A phenylalanine on a beta strand, accompanied by two tyrosines and a histidine, gives this site its aromatic character. The target is a bacterial KTSC domain-containing protein, and the design is a helical minibinder of 78 residues.

Target sequence: MEMISVNSSHIEAIGYDEDKAVLIIEFLSGAAYEYYDIPSYMFDELMSADSKGTYANENLYKRLGQSRIR

Starting binder: MSERERRERELLEELLEDAKQMFDIFRWMAEQNNPDADDEDYRAEFYRQAAAMARKHGLSEDVLEEYREEVEEFLRSQ

Backbone model:
Amino acid sequence: MEMISVNSSHIEAIGYDEDKAVLIIEFLSGAAYEYYDIPSYMFDELMSADSKGTYANENLYKRLGQSRIR
Amino acid sequence: MSERERRERELLEELLEDAKQMFDIFRWMAEQNNPDADDEDYRAEFYRQAAAMARKHGLSEDVLEEYREEVEEFLRSQ
């Protein structure tokens, strides 16, 4: 999976696996989380958002389908 | 204090405010993935995030240390 560096106050990089519908967020702290069942339009919206942190907070961080991987 | 140093402190203050706003979310995510996590783990994670944010913008940990009392008061209020 390719990780894409982003300009954010707390996100370092974002990756997406379309075939598995899995999105990974890597935080500046070094922690990383996988988010499951993420359709590609949500990844597109996240990457085009004016604030990726705000988008993720509203749509991703509180989902039960997540796992810390680092 | 130079103009660069003033700008750097203003930036760090902005980054710390963002980290404070995200504190409850980061704690919630940690609890879902490590049910044994406690307040010390959340405190350590907050400092790691703040230090990483400072390093990304070329700020030293010495500058971050100047805000330690403010950060500890915030963490205590949580």

All structures and binding effects here come from computation, not from measurement.

At the outset, the binder's first helix lays Met22, Ile25, Phe26 and Met29 across the target's aromatic patch of His10, Phe27, Tyr33 and Tyr61. Its second helix covers the target's loop at Leu28 and Ser29. Each step makes swaps in the running best binder and is judged against it.

We begin with I25V+Q49L, and there is reason to expect much stronger binding. On helix 2, Gln49 gives up hydrogen bonds to the backbone of the target's His10 and Ser29, while leucine rests against both residues and Leu28. On helix 1, the smaller Val25 keeps the target's Tyr61 but leaves Asn57 and Lys62. A nonpolar fit beside the target's Leu28 plausibly outweighs the lost bonds, though neither swap is isolated. Both are carried forward.

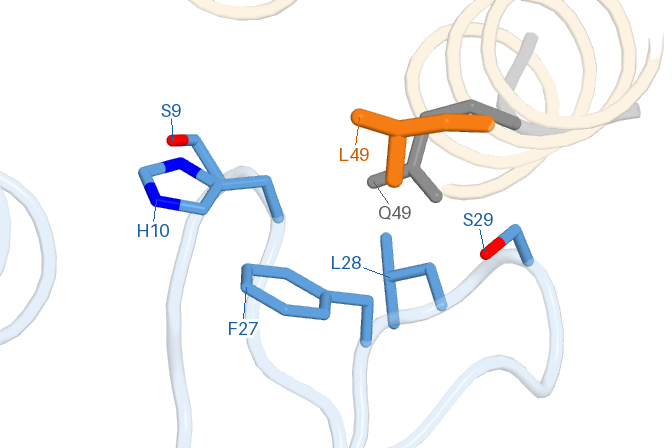
Q49L, with the old side chain gray, the new one orange, and target residues including His10, Leu28 and Ser29 blue. Dashes in these pictures mark polar contacts in a single prediction; the text counts only contacts that most of the models share.

Given W28I+M29L, the variant is expected to fall short of the running best. Trp28 lies along the target's Lys62 and Arg63, whereas isoleucine finds no lasting partner. Leu29 keeps the target's Tyr33 and Gln66 but lacks methionine's reach to Phe27 and Tyr61. Helix 1 covers less surface, and a new hydrogen bond from its Gln32 to the target's Gln66 apparently cannot compensate.

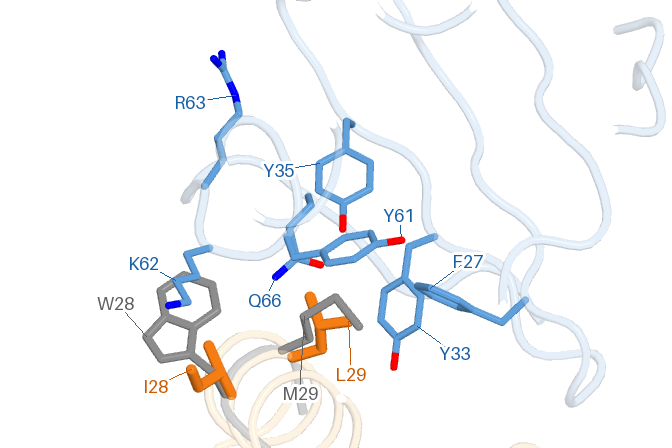
W28I+M29L near the target's Phe27, Tyr33, Tyr61, Lys62, Arg63 and Gln66.

With E45Q+A52V, predicted affinity drops sharply. Glu45 on helix 2 forms a salt bridge with the target's Arg68 and hydrogen bonds to Ser29 and the Ala31 backbone. Neutral glutamine merely touches Ala31 and Arg68. Losing the charge pair is a likely cost, although Val52, still against the target's Leu28, may also be too bulky.

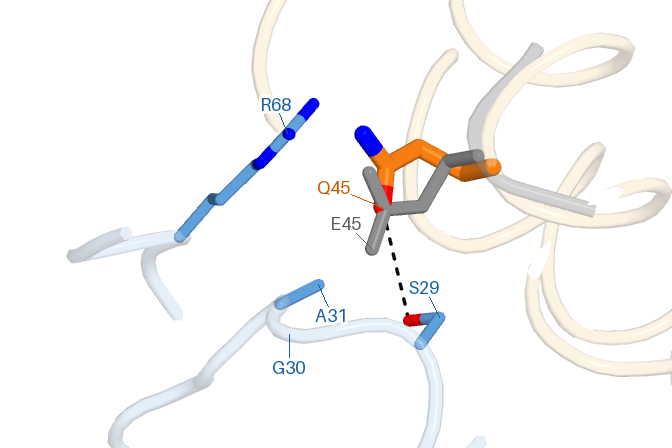
E45Q beside the target's Ser29, Ala31 and Arg68.

The modelled grip of the A52S+M53F variant loosens greatly. Beforehand, Ala52 meets the target's Leu28 and Met53 its His10. Afterwards the binder cannot be placed reliably, so we have no new contacts to read. A hydroxyl beside leucine, or a rigid ring replacing a flexible chain, could each upset the fit.

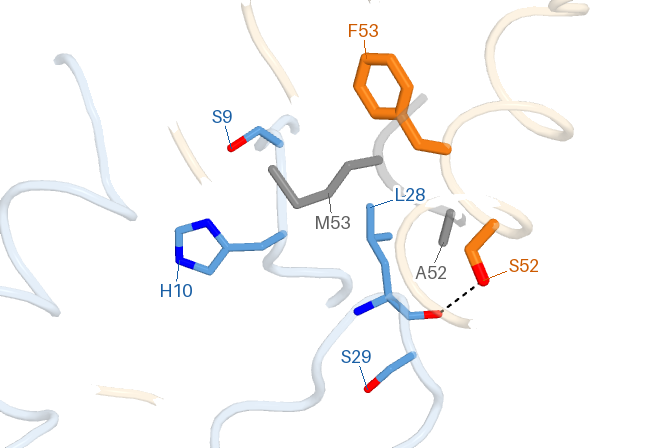
A52S+M53F with the target's Ser9, His10, Leu28 and Ser29.

For M29L+S60P, there is reason to expect weaker binding. Leu29 again loses the target's Phe27 and Tyr61, even as the binder's Asp24 and Trp28 pick up the target's Lys62 and Leu64, respectively. Binder position 60 sits in a loop without stable target contact, so any effect of proline is presumably on the backbone.

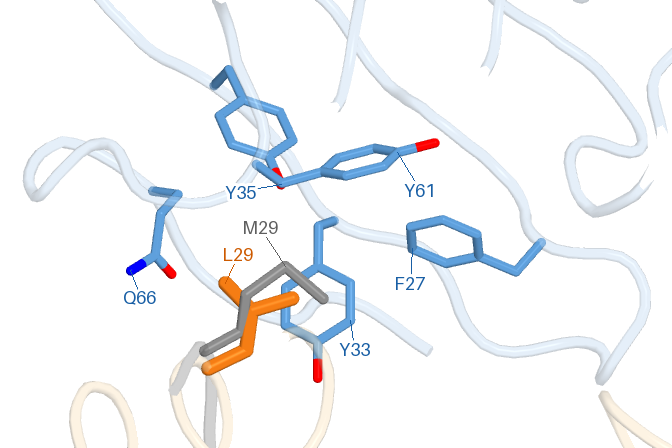
M29L among the target's Phe27, Tyr33, Tyr35, Tyr61 and Gln66.

Given Q21R+A30V, the variant is expected to fall far below the running best. Both positions lie on helix 1, where Gln21 has no regular partner and Ala30 only grazes the target's Tyr33. No trustworthy arrangement of the new complex emerges. Branched valine may crowd its surroundings, but the added positive charge could also be responsible.

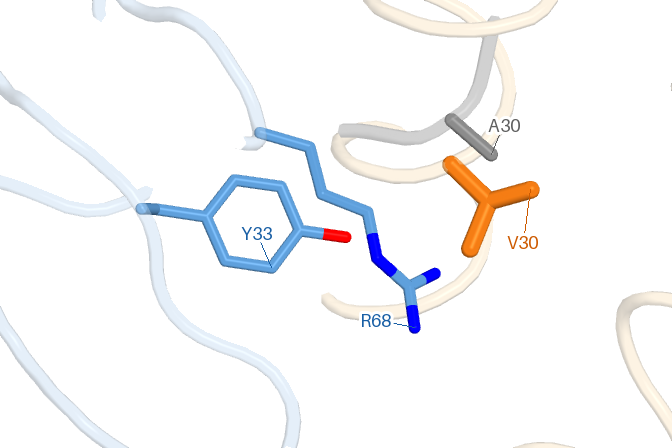
A30V near the target's Tyr33 and Arg68.

With M29L+L75I, predicted affinity is diminished. Leu29 shows the same shortened reach, while position 75 on helix 3 stays out of the interface. The binder gains a hydrogen bond to the target's Ser9, a salt bridge to Lys62 and contact with Leu64, a reminder that added contacts need not mean a better design.

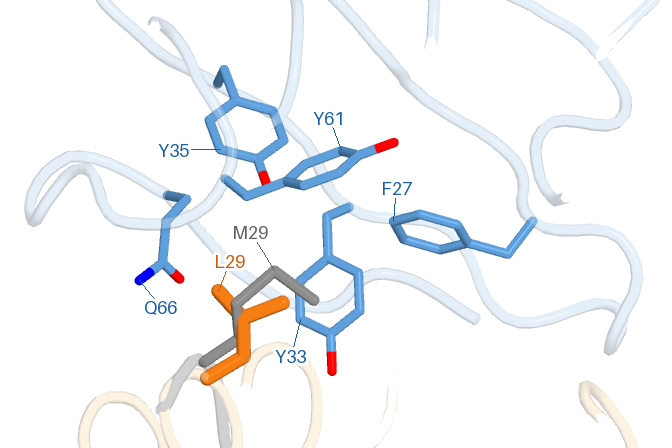
M29L facing the target's Phe27, Tyr33, Tyr61 and Gln66.

The computed grip of the L12F+Y47R variant tightens. Neither position engages the target steadily, before or after. Elsewhere, Trp28 reaches the target's Leu64, Met53 meets its Ser9, and His57 hydrogen-bonds to its Ser8 backbone. The swaps may adjust how the helices sit, but the contacts give no direct explanation. This variant becomes the running best.

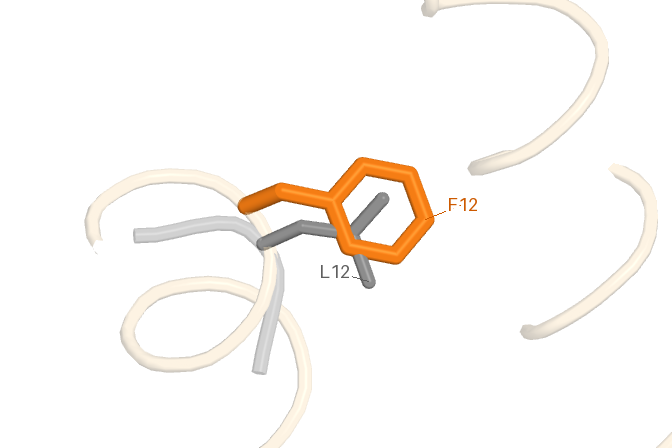
L12F, with no target residue near enough to be drawn.

There is reason to expect that M22F+R48K makes binding much weaker. Phe22 touches the same target residues as methionine, His10, Phe27 and Tyr61, but the binder's neighbouring Phe26 loses the target's Phe27, suggesting that the new ring displaces it. On helix 2, Lys48 only brushes the target's Ser29, where arginine rested, and Glu45 loses its hydrogen bond to that serine. Either swap could carry the cost.

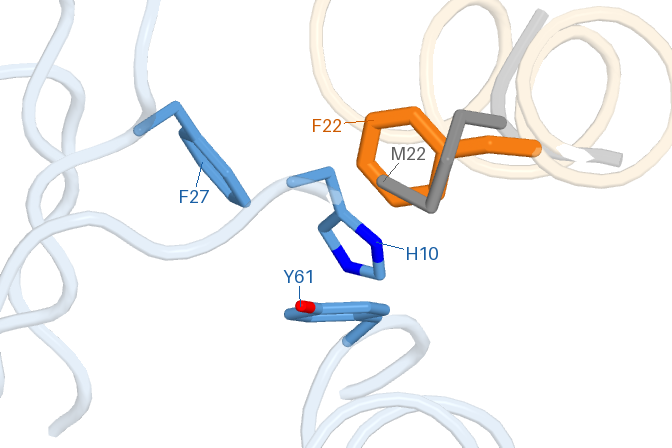
M22F against the target's His10, Phe27 and Tyr61.

Given D24S+N33H, the variant is expected to trail the running best by a wide margin. Asn33 on helix 1 hydrogen-bonds to the target's Gln66 and the backbone of Arg68. Histidine bonds to the Gln66 backbone and stays by Ser67, but loses Arg68. The compact amide may suit this strand better. Binder position 24 has no persistent contact in either design, so its share is unclear.

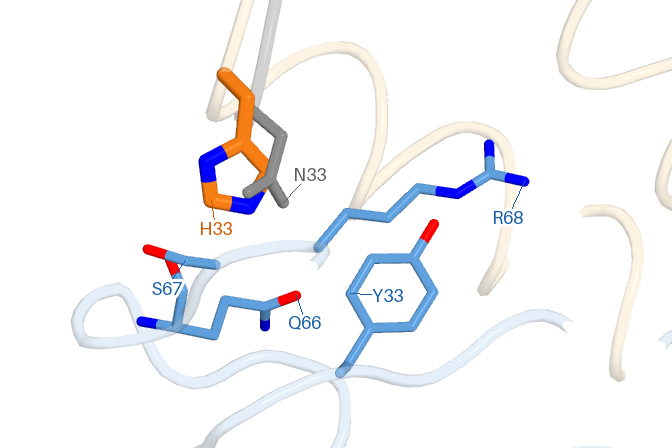
N33H beside the target's Tyr33, Gln66, Ser67 and Arg68.

With M29L+D36G, predicted affinity improves, and both swaps are kept. Leu29 once more holds only the target's Tyr33 and Gln66. The binder's Asp24 gains a salt bridge to the target's Lys62, while Asn33 eases away from Ser67 and Arg68. That bridge also appeared in losing variants, so it is not a sufficient explanation. Gly36 has no steady partner but may let its loop relax. Since M29L lost in other pairings, the glycine or the updated background may make the difference.

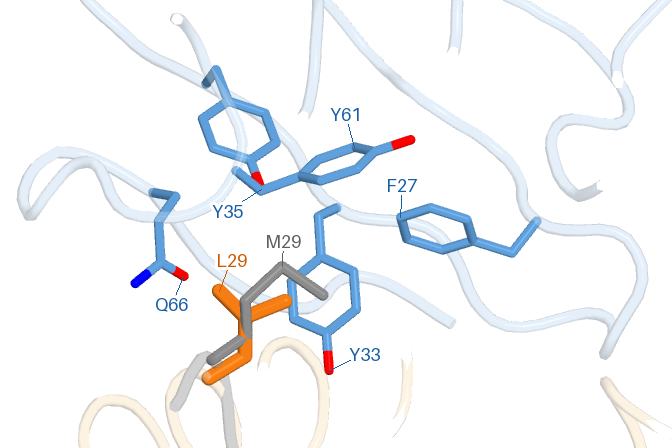
M29L with the target's Phe27, Tyr33, Tyr35, Tyr61 and Gln66.

The modelled grip of the M22F+E45N variant loosens greatly. Phe22 now loses the target's Phe27. Shorter, neutral Asn45 keeps a hydrogen bond to the target's Ser29 but gives up Ala31 and the Arg68 salt bridge. The binder's Asp41 pairs with that arginine instead, without rescuing the design. Both positions have figured in earlier large losses, and both may contribute here.

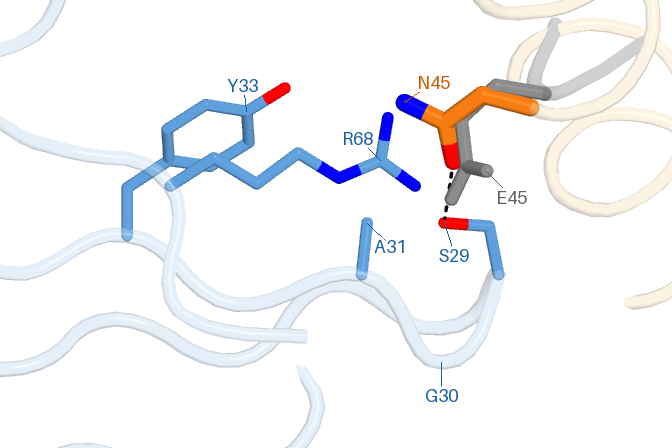
E45N near the target's Ser29, Ala31 and Arg68.

There is reason to expect that F26I+R48A leaves binding about as strong as before, so the running best stands. Ile26 loses the target's Phe27, Ala48 scarcely reaches its Ser29, and Glu45 sheds its hydrogen bonds while keeping the salt bridge. Removing the binder's Arg48 from beside the target's Arg68 may relieve enough repulsion to offset these losses, or the lost contacts may simply matter little.

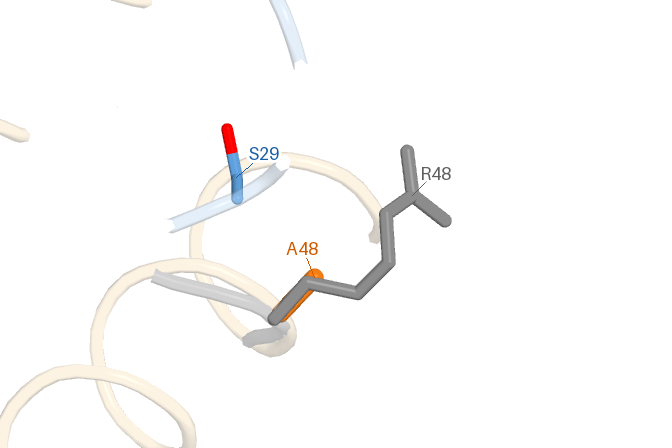
R48A next to the target's Ser29.

Given W28L+H57A, the variant is expected to bind less well than the running best. Trp28 spans the target's Lys62, Arg63 and Leu64, whereas leucine reaches only Lys62. Ala57 loses histidine's hydrogen bonds to the backbone of the target's Ser8 and Ser9. The binder's Gln32 and Lys56 form new hydrogen bonds, but its Asp24 salt bridge goes. As with isoleucine earlier, a smaller side chain seems a poor substitute for the broad indole.

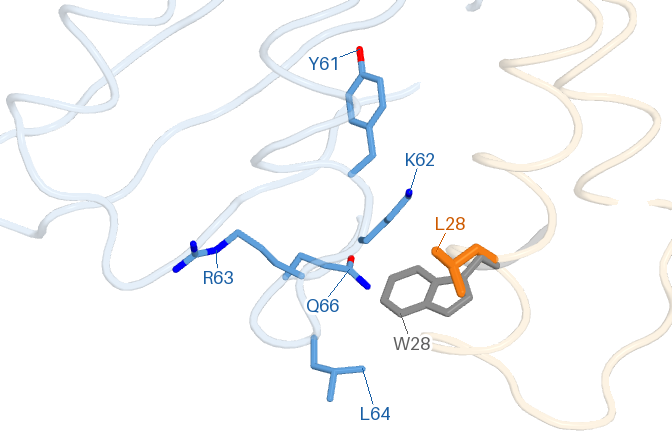
W28L along the target's Lys62, Arg63 and Leu64.

With A52V+M53R, predicted affinity falls steeply. Ala52 and Met53 both lean on the target's Leu28, with methionine also reaching Ser9 and His10. The variant has no dependable binding position. Extra bulk and a charge in this snug region are plausible causes, though we cannot separate them.

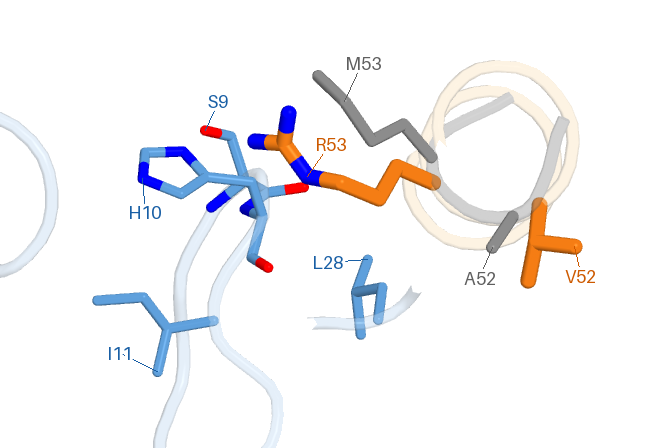
A52V+M53R, laid onto the earlier design's pose, near the target's Ser9, His10 and Leu28.

The computed grip of the F26W+R48E variant is far looser. Trp26 keeps the target's Phe27 and adds Ala31, while Glu48 hardly touches Ser29 and gains no salt bridge to the target's Arg68. Glu45 loses its hydrogen bonds, but it also did so with F26I+R48A at no net cost. The contacts therefore leave the result unexplained, although tryptophan's bulk or repulsion between the binder's Glu48 and Glu45 might account for it.

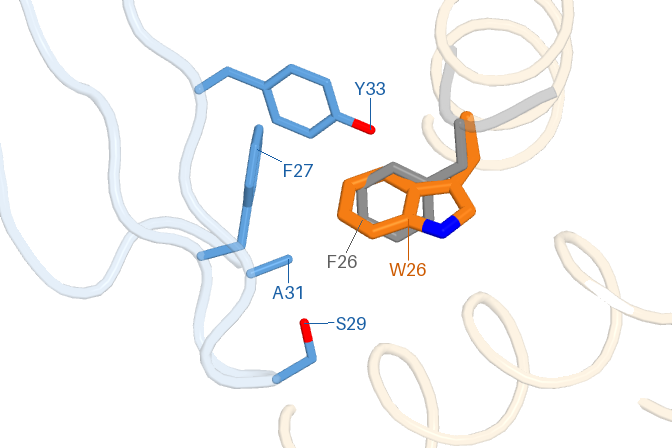
F26W among the target's Phe27, Ser29, Ala31 and Tyr33.

The best design overall carries L12F+I25V+M29L+D36G+Y47R+Q49L. It is predicted to bind far better than the start, with a confidently modelled interface.

Final binder: MSERERRERELFEELLEDAKQMFDVFRWLAEQNNPGADDEDYRAEFRRLAAAMARKHGLSEDVLEEYREEVEEFLRSQ

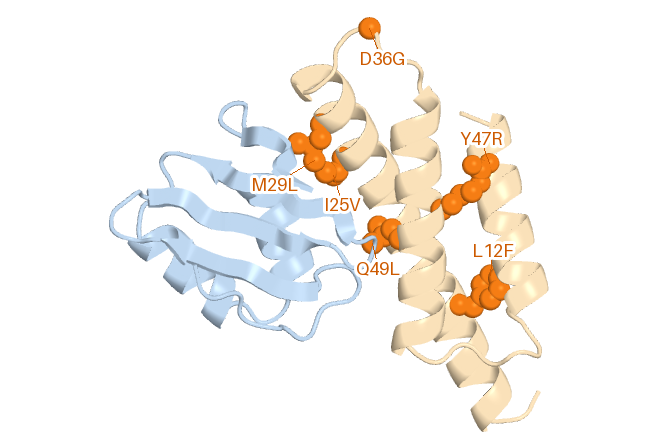
The whole final complex, with the target pale blue, the binder pale orange and side chains that differ from the start as orange spheres.

What, then, does this target want? Because the swaps come in pairs, lessons about single positions remain inferences. On binder helix 1, the predictions favor flexible Met22 against the aromatic patch, modest nonpolar side chains at 25 and 29, broad Trp28 along the target's Lys62 to Leu64, and Asn33 bonded to its Gln66. On helix 2, they favor negative Glu45 opposite the target's Arg68, with nonpolar Leu49, small Ala52 and pliable Met53 around its Leu28, and His57 bonded to the backbone of its Ser8 and Ser9. Outside the interface, they favor keeping the binder's Phe12, Gly36 and Arg47.

The predictions disfavor variants that neutralize binder position 45, shrink 28, put a ring at 22 or 33, enlarge the alanines at 30 and 52, or bring a ring or charge to 53. Positions 26 and 48 tolerate being trimmed together, but tryptophan and glutamate there are a pairing to avoid.